Target, an AMP-dependent ligase C-terminal domain-containing protein from Alphaproteobacteria: MRVSEFEQAVLDKEEVVIRIRAPLATVLDDYDYERQASSSTSVTDWLENRILPKLKGSQVAVVDGNGQAPHGRTKLATLRATYER

Starting nanobody, numbered sequentially: QVQLQESGGGLVQAGGSLRLSCAASGTDSRSKYMGWYRQAPGKERELVAGIIYNGIAFYADSVKSRFTISRDNAKNTVYLQMNSLKPEDTAVYYCAAQFYSGGIEQYWGQGTQVTVSS

Computed backbone of the complex, before any changes:
Amino acid sequence: MRVSEFEQAVLDKEEVVIRIRAPLATVLDDYDYERQASSSTSVTDWLENRILPKLKGSQVAVVDGNGQAPHGRTKLATLRATYER
Amino acid sequence: QVQLQESGGGLVQAGGSLRLSCAASGTDSRSKYMGWYRQAPGKERELVAGIIYNGIAFYADSVKSRFTISRDNAKNTVYLQMNSLKPEDTAVYYCAAQFYSGGIEQYWGQGTQVTVSS
């Protein structure tokens, strides 16, 4: 899938915003996990297990609800909460 | 400041082997991703192989089955074992490493020359 489709698939599945820095024509593997990642998973563990393997060396930023990058040990529960209100 | 030091390049006959190494220094953090890239004269830099901190590896189609990437997380070091080398593998090989510090930050080595003679 293309970068914008991948970013949307991550948002739809994980309720997390990412931005990928890659050439416009870059083709990524599908983000095709059946279940949302556990709320107790850290940002960096989630990146290593689900995101980085699909990016093939492309750079990525995680963006919280305040427009800032979360700390790597932030849990997905905390990150997801930043998008509310 | 993060610094990457490549080693192991050189001249080798076709069919031969080389082992490249790249160590990251200047940080206590472990890289989340390390990769090898190559650039031949007049061509764009291309991905050769990459490996994630958790050990998942991926390869360019042109080097699959011939090249093996590995890493030593304790040393912040990545290796590229290059077997069955071809003249087409001749390039400058660059190490890259990505660290998480509020996003992914990528650093490059200065490169090491690999020359495969027929």

Every structure and every effect on binding here is a computer model's prediction, not a measurement.

## Design 1

Problem: What does the binder mutation I52→Y in CDR2 do?

Solution: I52→Y gives a poorer predicted binder. The isoleucine rests against target E48, L52 and P53, while the mutant cannot be placed reliably. A bulky ring may fit this helical patch badly. The starting sequence remains the working design.

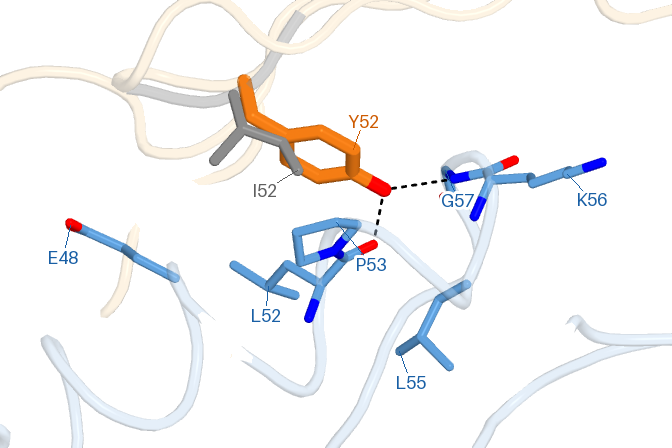
I52→Y (old side chain gray, new orange) with target E48, L52, P53, L55, K56 and G57 in blue. In every panel, a dashed line is a polar contact in that particular model; some don't hold up in repeat predictions, and the text doesn't count them.

## Design 2

Problem: How do N54→R, G103→I and I104→L fare together?

Solution: The combination ranks lower and is dropped. Binder N54 originally hydrogen-bonds to target N49 and the E48 backbone, G103 grazes target A69, and I104 lies against target V60. The new binding geometry is uncertain, and no single mutation can be blamed.

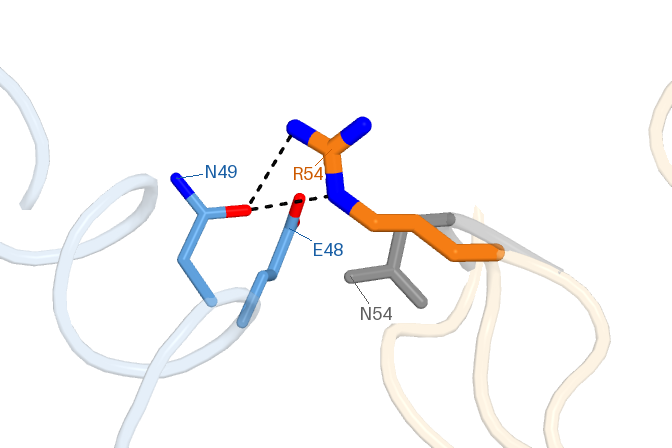
N54→R with target E48 and N49.

## Design 3

Problem: What follows from G102→R in CDR3?

Solution: G102→R is predicted to destabilize the complex greatly and is not kept. The glycine only brushes target A69, and the arginine has no dependable placement, so contacts do not explain the drop.

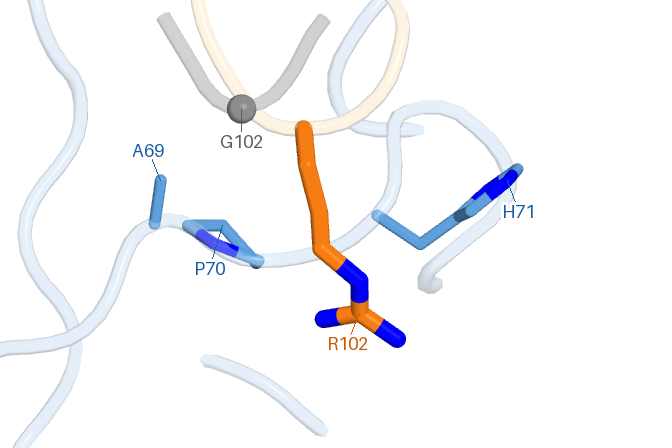
G102→R with target A69, P70 and H71.

## Design 4

Problem: What is the effect of D28→T, R30→K and I104→L?

Solution: This is a better predicted binder and becomes the working design. Binder positions 28 and 30 make no lasting contact before or after. Residue 104 shifts from target V60 to target L52, and binder Y100 gains contact with target H71. Repacking may help, but I104→L also appears in design 2 and cannot take sole credit.

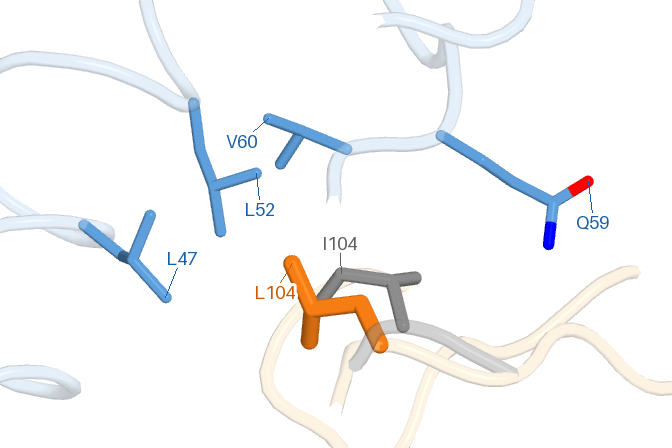
I104→L with target L47, L52, Q59 and V60.

## Design 5

Problem: How does the binder respond to K32→L and I52→L?

Solution: It is predicted to bind more tightly, and both mutations are kept. Binder residue 32 gives up target T44 and a salt bridge to target E48 to lie against target L52. Binder residue 52 also leaves E48 but retains target L52 and P53.

Elsewhere, binder K30 takes over the salt bridge and F58 reaches target G57, while N54 loses its hydrogen bonds and L104 loosens from target L52. Covering that hydrophobic side chain with two leucines plausibly outweighs the losses.

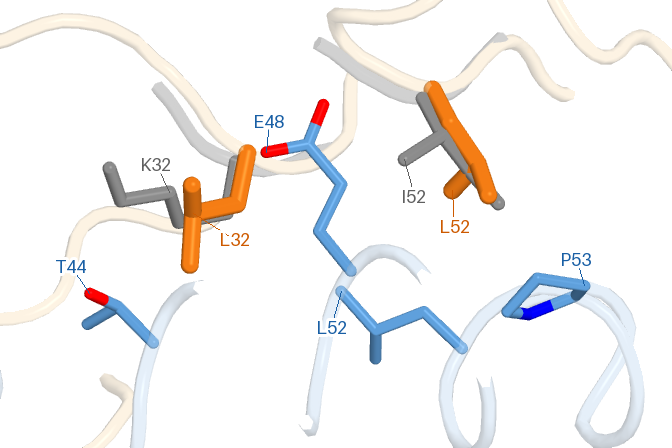
I52→L and K32→L with target T44, E48, L52 and P53.

## Design 6

Problem: What happens with F58→A in CDR2?

Solution: F58→A ranks far lower, so phenylalanine stays. Its ring covers target K56 and G57, whereas alanine holds neither. Binder I56 also loses target P53, although the binder's framework L47 picks up target K56. A methyl group seems too small to cover this loop.

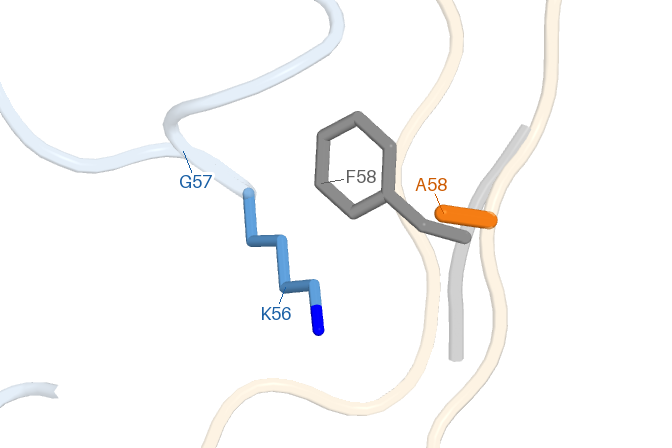
F58→A with target K56 and G57.

## Design 7

Problem: Where do S29→D, F58→T and G102→R leave the binder?

Solution: By the model, it is far less likely to bind, and all three are discarded. Beforehand, S29 has no stable contact, F58 covers target K56 and G57, and G102 skims target A69. The mutant's placement is unresolved. Losing the ring is a plausible cause, given design 6.

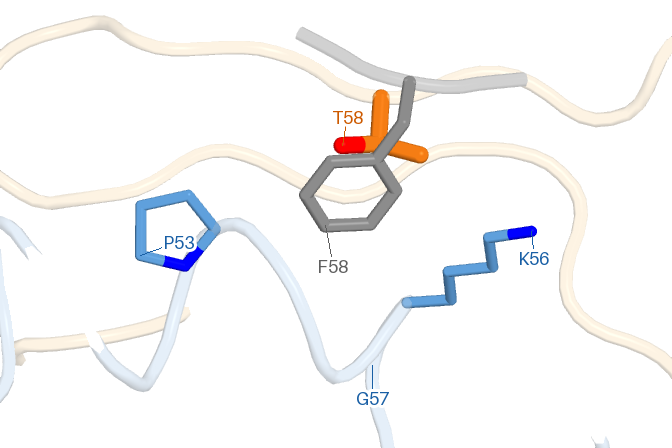
F58→T with target P53, K56 and G57.

## Design 8

Problem: What does Y33→W in CDR1 change?

Solution: Y33→W makes a much poorer predicted binder and is set aside. Either ring sits on target G57, but with tryptophan, binder I56 loses target P53 and F58 loses target G57. The larger ring may displace its CDR2 neighbours.

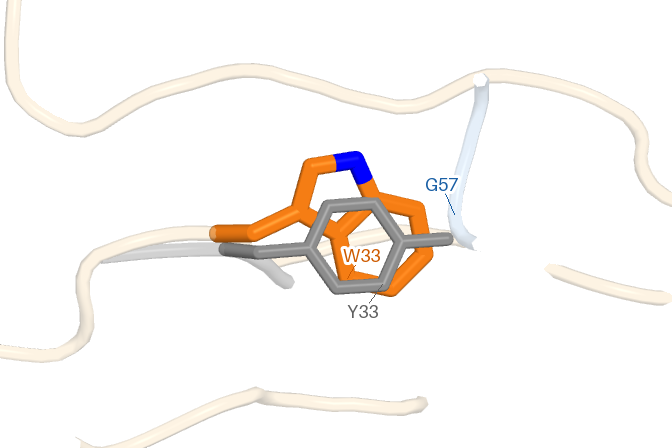
Y33→W with target G57.

## Design 9

Problem: How does a binder carrying Y33→N, L52→F and F58→Y compare?

Solution: Predicted binding is far weaker, and the working design stands. The original residues cover target L52, P53, K56 and G57, while their replacements cannot be located with confidence. Reshaping all three may spoil a close fit.

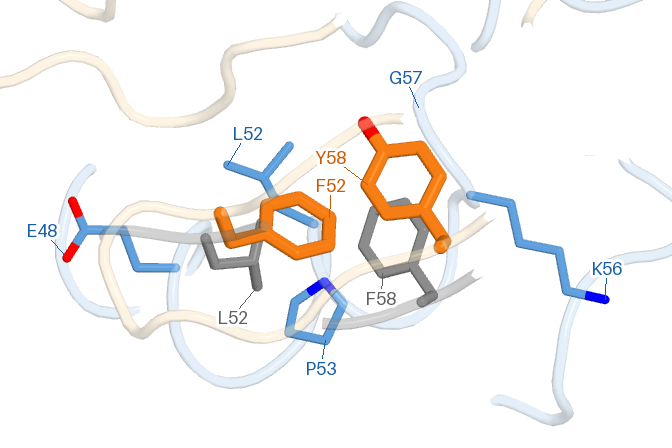
Binder L52→F and F58→Y with target E48, L52, P53, K56 and G57.

## Design 10

Problem: What comes of K30→Q in CDR1?

Solution: K30→Q ranks about the same, and lysine is retained. Glutamine loses the salt bridge to target E48, while a backbone hydrogen bond appears between binder Y53 and that glutamate. Either the new bond compensates or the bridge contributes little.

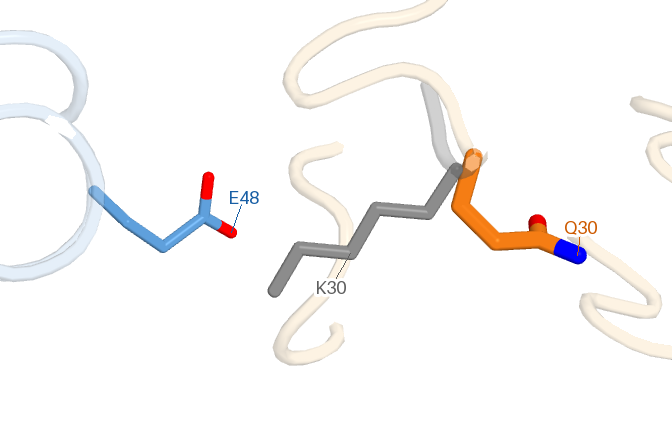
K30→Q with target E48.

## Design 11

Problem: How does F58→M fare?

Solution: F58→M is predicted to destabilize the complex and is not adopted. Methionine keeps target K56 but misses G57. The penalty is milder than alanine's, suggesting that a flexible hydrophobic chain partly replaces the flat ring.

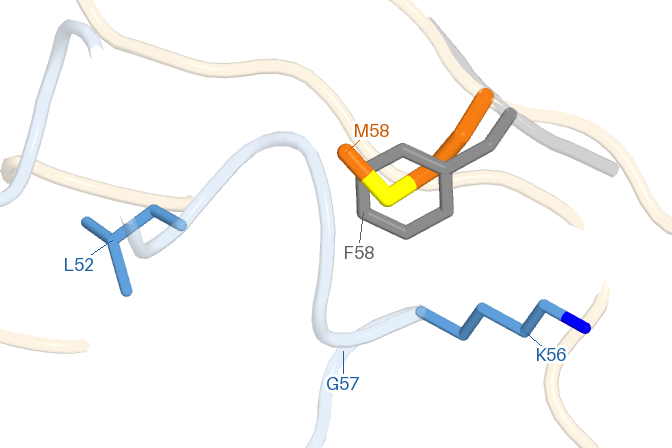
F58→M with target L52, K56 and G57.

## Design 12

Problem: What do N54→H, Y100→S and L104→Y do together?

Solution: They yield a far poorer predicted binder and are dropped. Binder N54 and L104 touch the target only lightly, but Y100 nestles against target V43, T44, L47 and G72 and hydrogen-bonds to the P70 backbone. No reliable arrangement emerges for the mutant. Serine probably cannot fill the tyrosine's site, though its effect is not isolated.

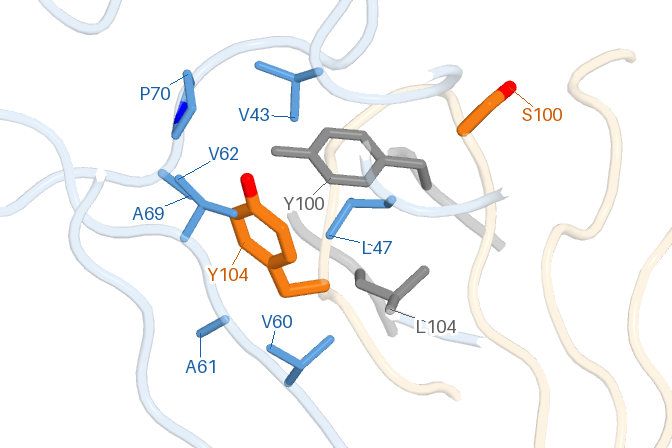
Y100→S and L104→Y with target V43, L47, V60, A61, V62, A69 and P70.

## Design 13

Problem: What results from S31→P, S101→L and G102→R?

Solution: The trio is predicted to stabilize the complex and joins the working design. Contacts offer no explanation: binder positions 31 and 101 still lack a steady partner, and 102 still grazes target A69. Loop shape might be involved. Since G102→R alone ranks far lower in design 3, its effect appears to depend on the surrounding sequence.

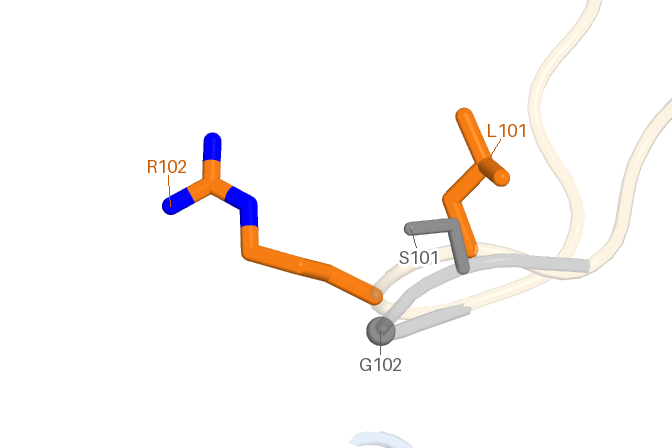
G102→R and S101→L, with no target residue near enough to draw.

## Design 14

Problem: How do N54→E, G103→P and L104→F affect the complex?

Solution: The model makes binding much less likely, so none is kept. Previously, N54 lightly touches target E48 and N49, G103 target A69, and L104 target L52 and V60. The new geometry is uncertain. Repulsion from target E48, a constrained loop or crowding could each contribute.

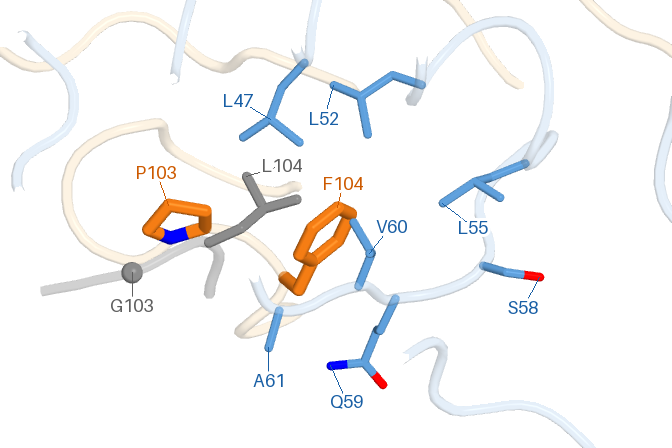
L104→F and G103→P, overlaid on the earlier design's pose, with target L47, L52, L55, S58, Q59, V60 and A61.

## Design 15

Problem: What does F99→I in CDR3 do?

Solution: F99→I ranks higher and is carried forward. Neither side chain contacts the target consistently, but binder L32 gains contact with target T44. The benefit may be indirect, through the way the binder's loops settle together.

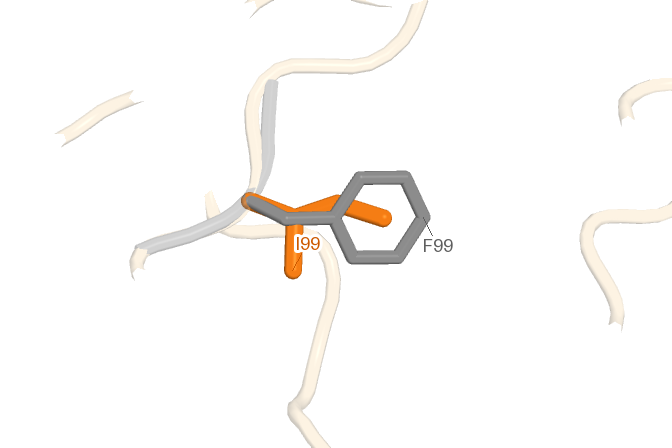
F99→I, with no target residue near enough to draw.

## Design 16

Problem: What happens with F58→W, Y100→F and L104→V?

Solution: This design is predicted to bind far more weakly and is discarded. Lacking the hydroxyl, F100 keeps only target L47, losing V43, T44, G72 and the hydrogen bond to P70. W58 stays on target K56 and hydrogen-bonds to its backbone but leaves G57. V104 settles on target V60, and binder N54 regains packing and a backbone hydrogen bond with target E48. The losses at position 100 may dominate, though the three mutations are not separated.

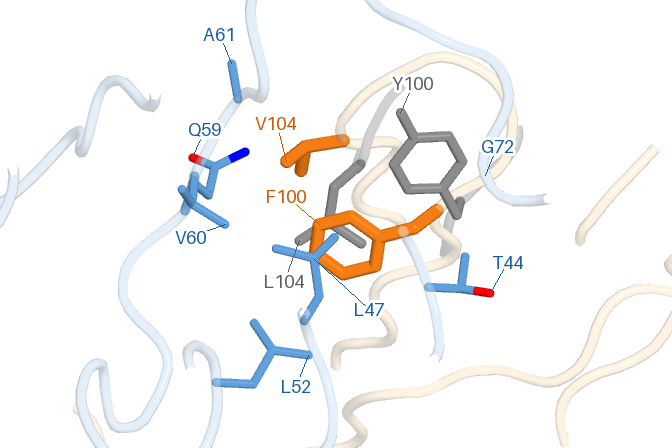
Y100→F and L104→V with target T44, L47, L52, Q59, V60, A61 and G72.

## Design 17

Problem: How do Q98→L and R102→G fare?

Solution: The pair ranks lower, leaving the working design unchanged. Binder residue 98 trades a hydrogen bond to the target G57 backbone for packing on target Q59, which binder Q106 loses. Residue 102 brushes target A69 either way. Binder N54 gains packing and a backbone hydrogen bond with target E48, and L104 a backbone hydrogen bond with target Q59. Leucine's inability to replace the G57 bond may matter, but so may R102→G.

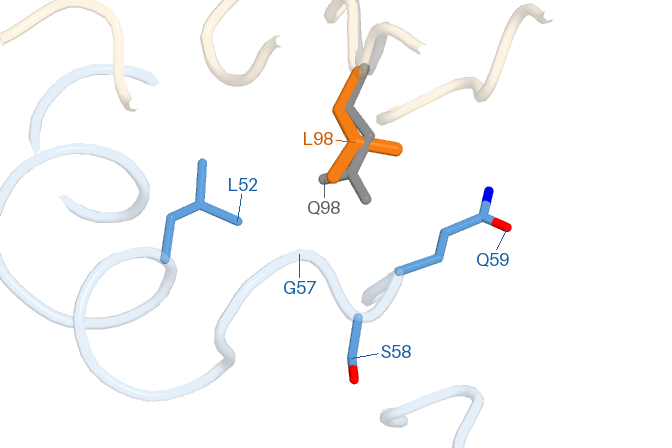
Q98→L with target L52, G57, S58 and Q59.

## What the target wants

Design 15 is the best overall and a far better predicted binder than the start. It carries D28→T, R30→K, S31→P, K32→L, I52→L, F99→I, S101→L, G102→R and I104→L.

Its sequence: QVQLQESGGGLVQAGGSLRLSCAASGTTSKPLYMGWYRQAPGKERELVAGILYNGIAFYADSVKSRFTISRDNAKNTVYLQMNSLKPEDTAVYYCAAQIYLRGLEQYWGQGTQVTVSS

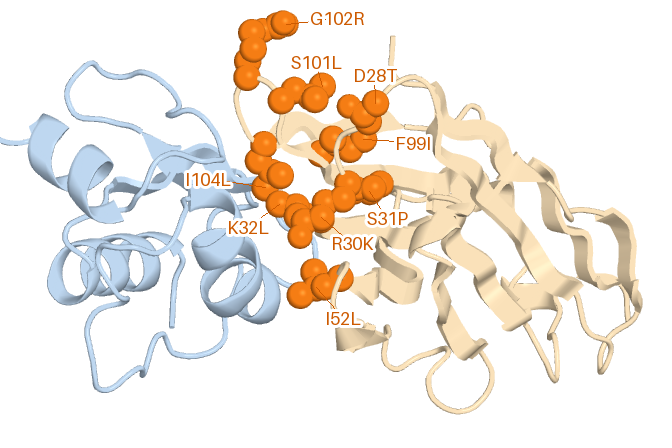
The final complex, with the target pale blue, the binder pale orange and the mutated side chains as orange spheres.

In this confidently modelled interface, the predictions favor tyrosine at binder position 100, lodged among target V43, T44, L47 and G72 and bonded to the P70 backbone. They favor leucines at 32 and 52 around target L52, with binder I56 on target P53. The target's K56–G57 loop suits the rings of binder Y33 and F58 and a hydrogen bond from Q98, while Q106 rests on target Q59. The salt bridge from binder K30 appears optional.

The predictions argue against tryptophan at binder position 33, aromatic residues at 52 and removing the ring at 58. With less certainty, because those mutations come in groups, they also argue against replacing Q98 or Y100.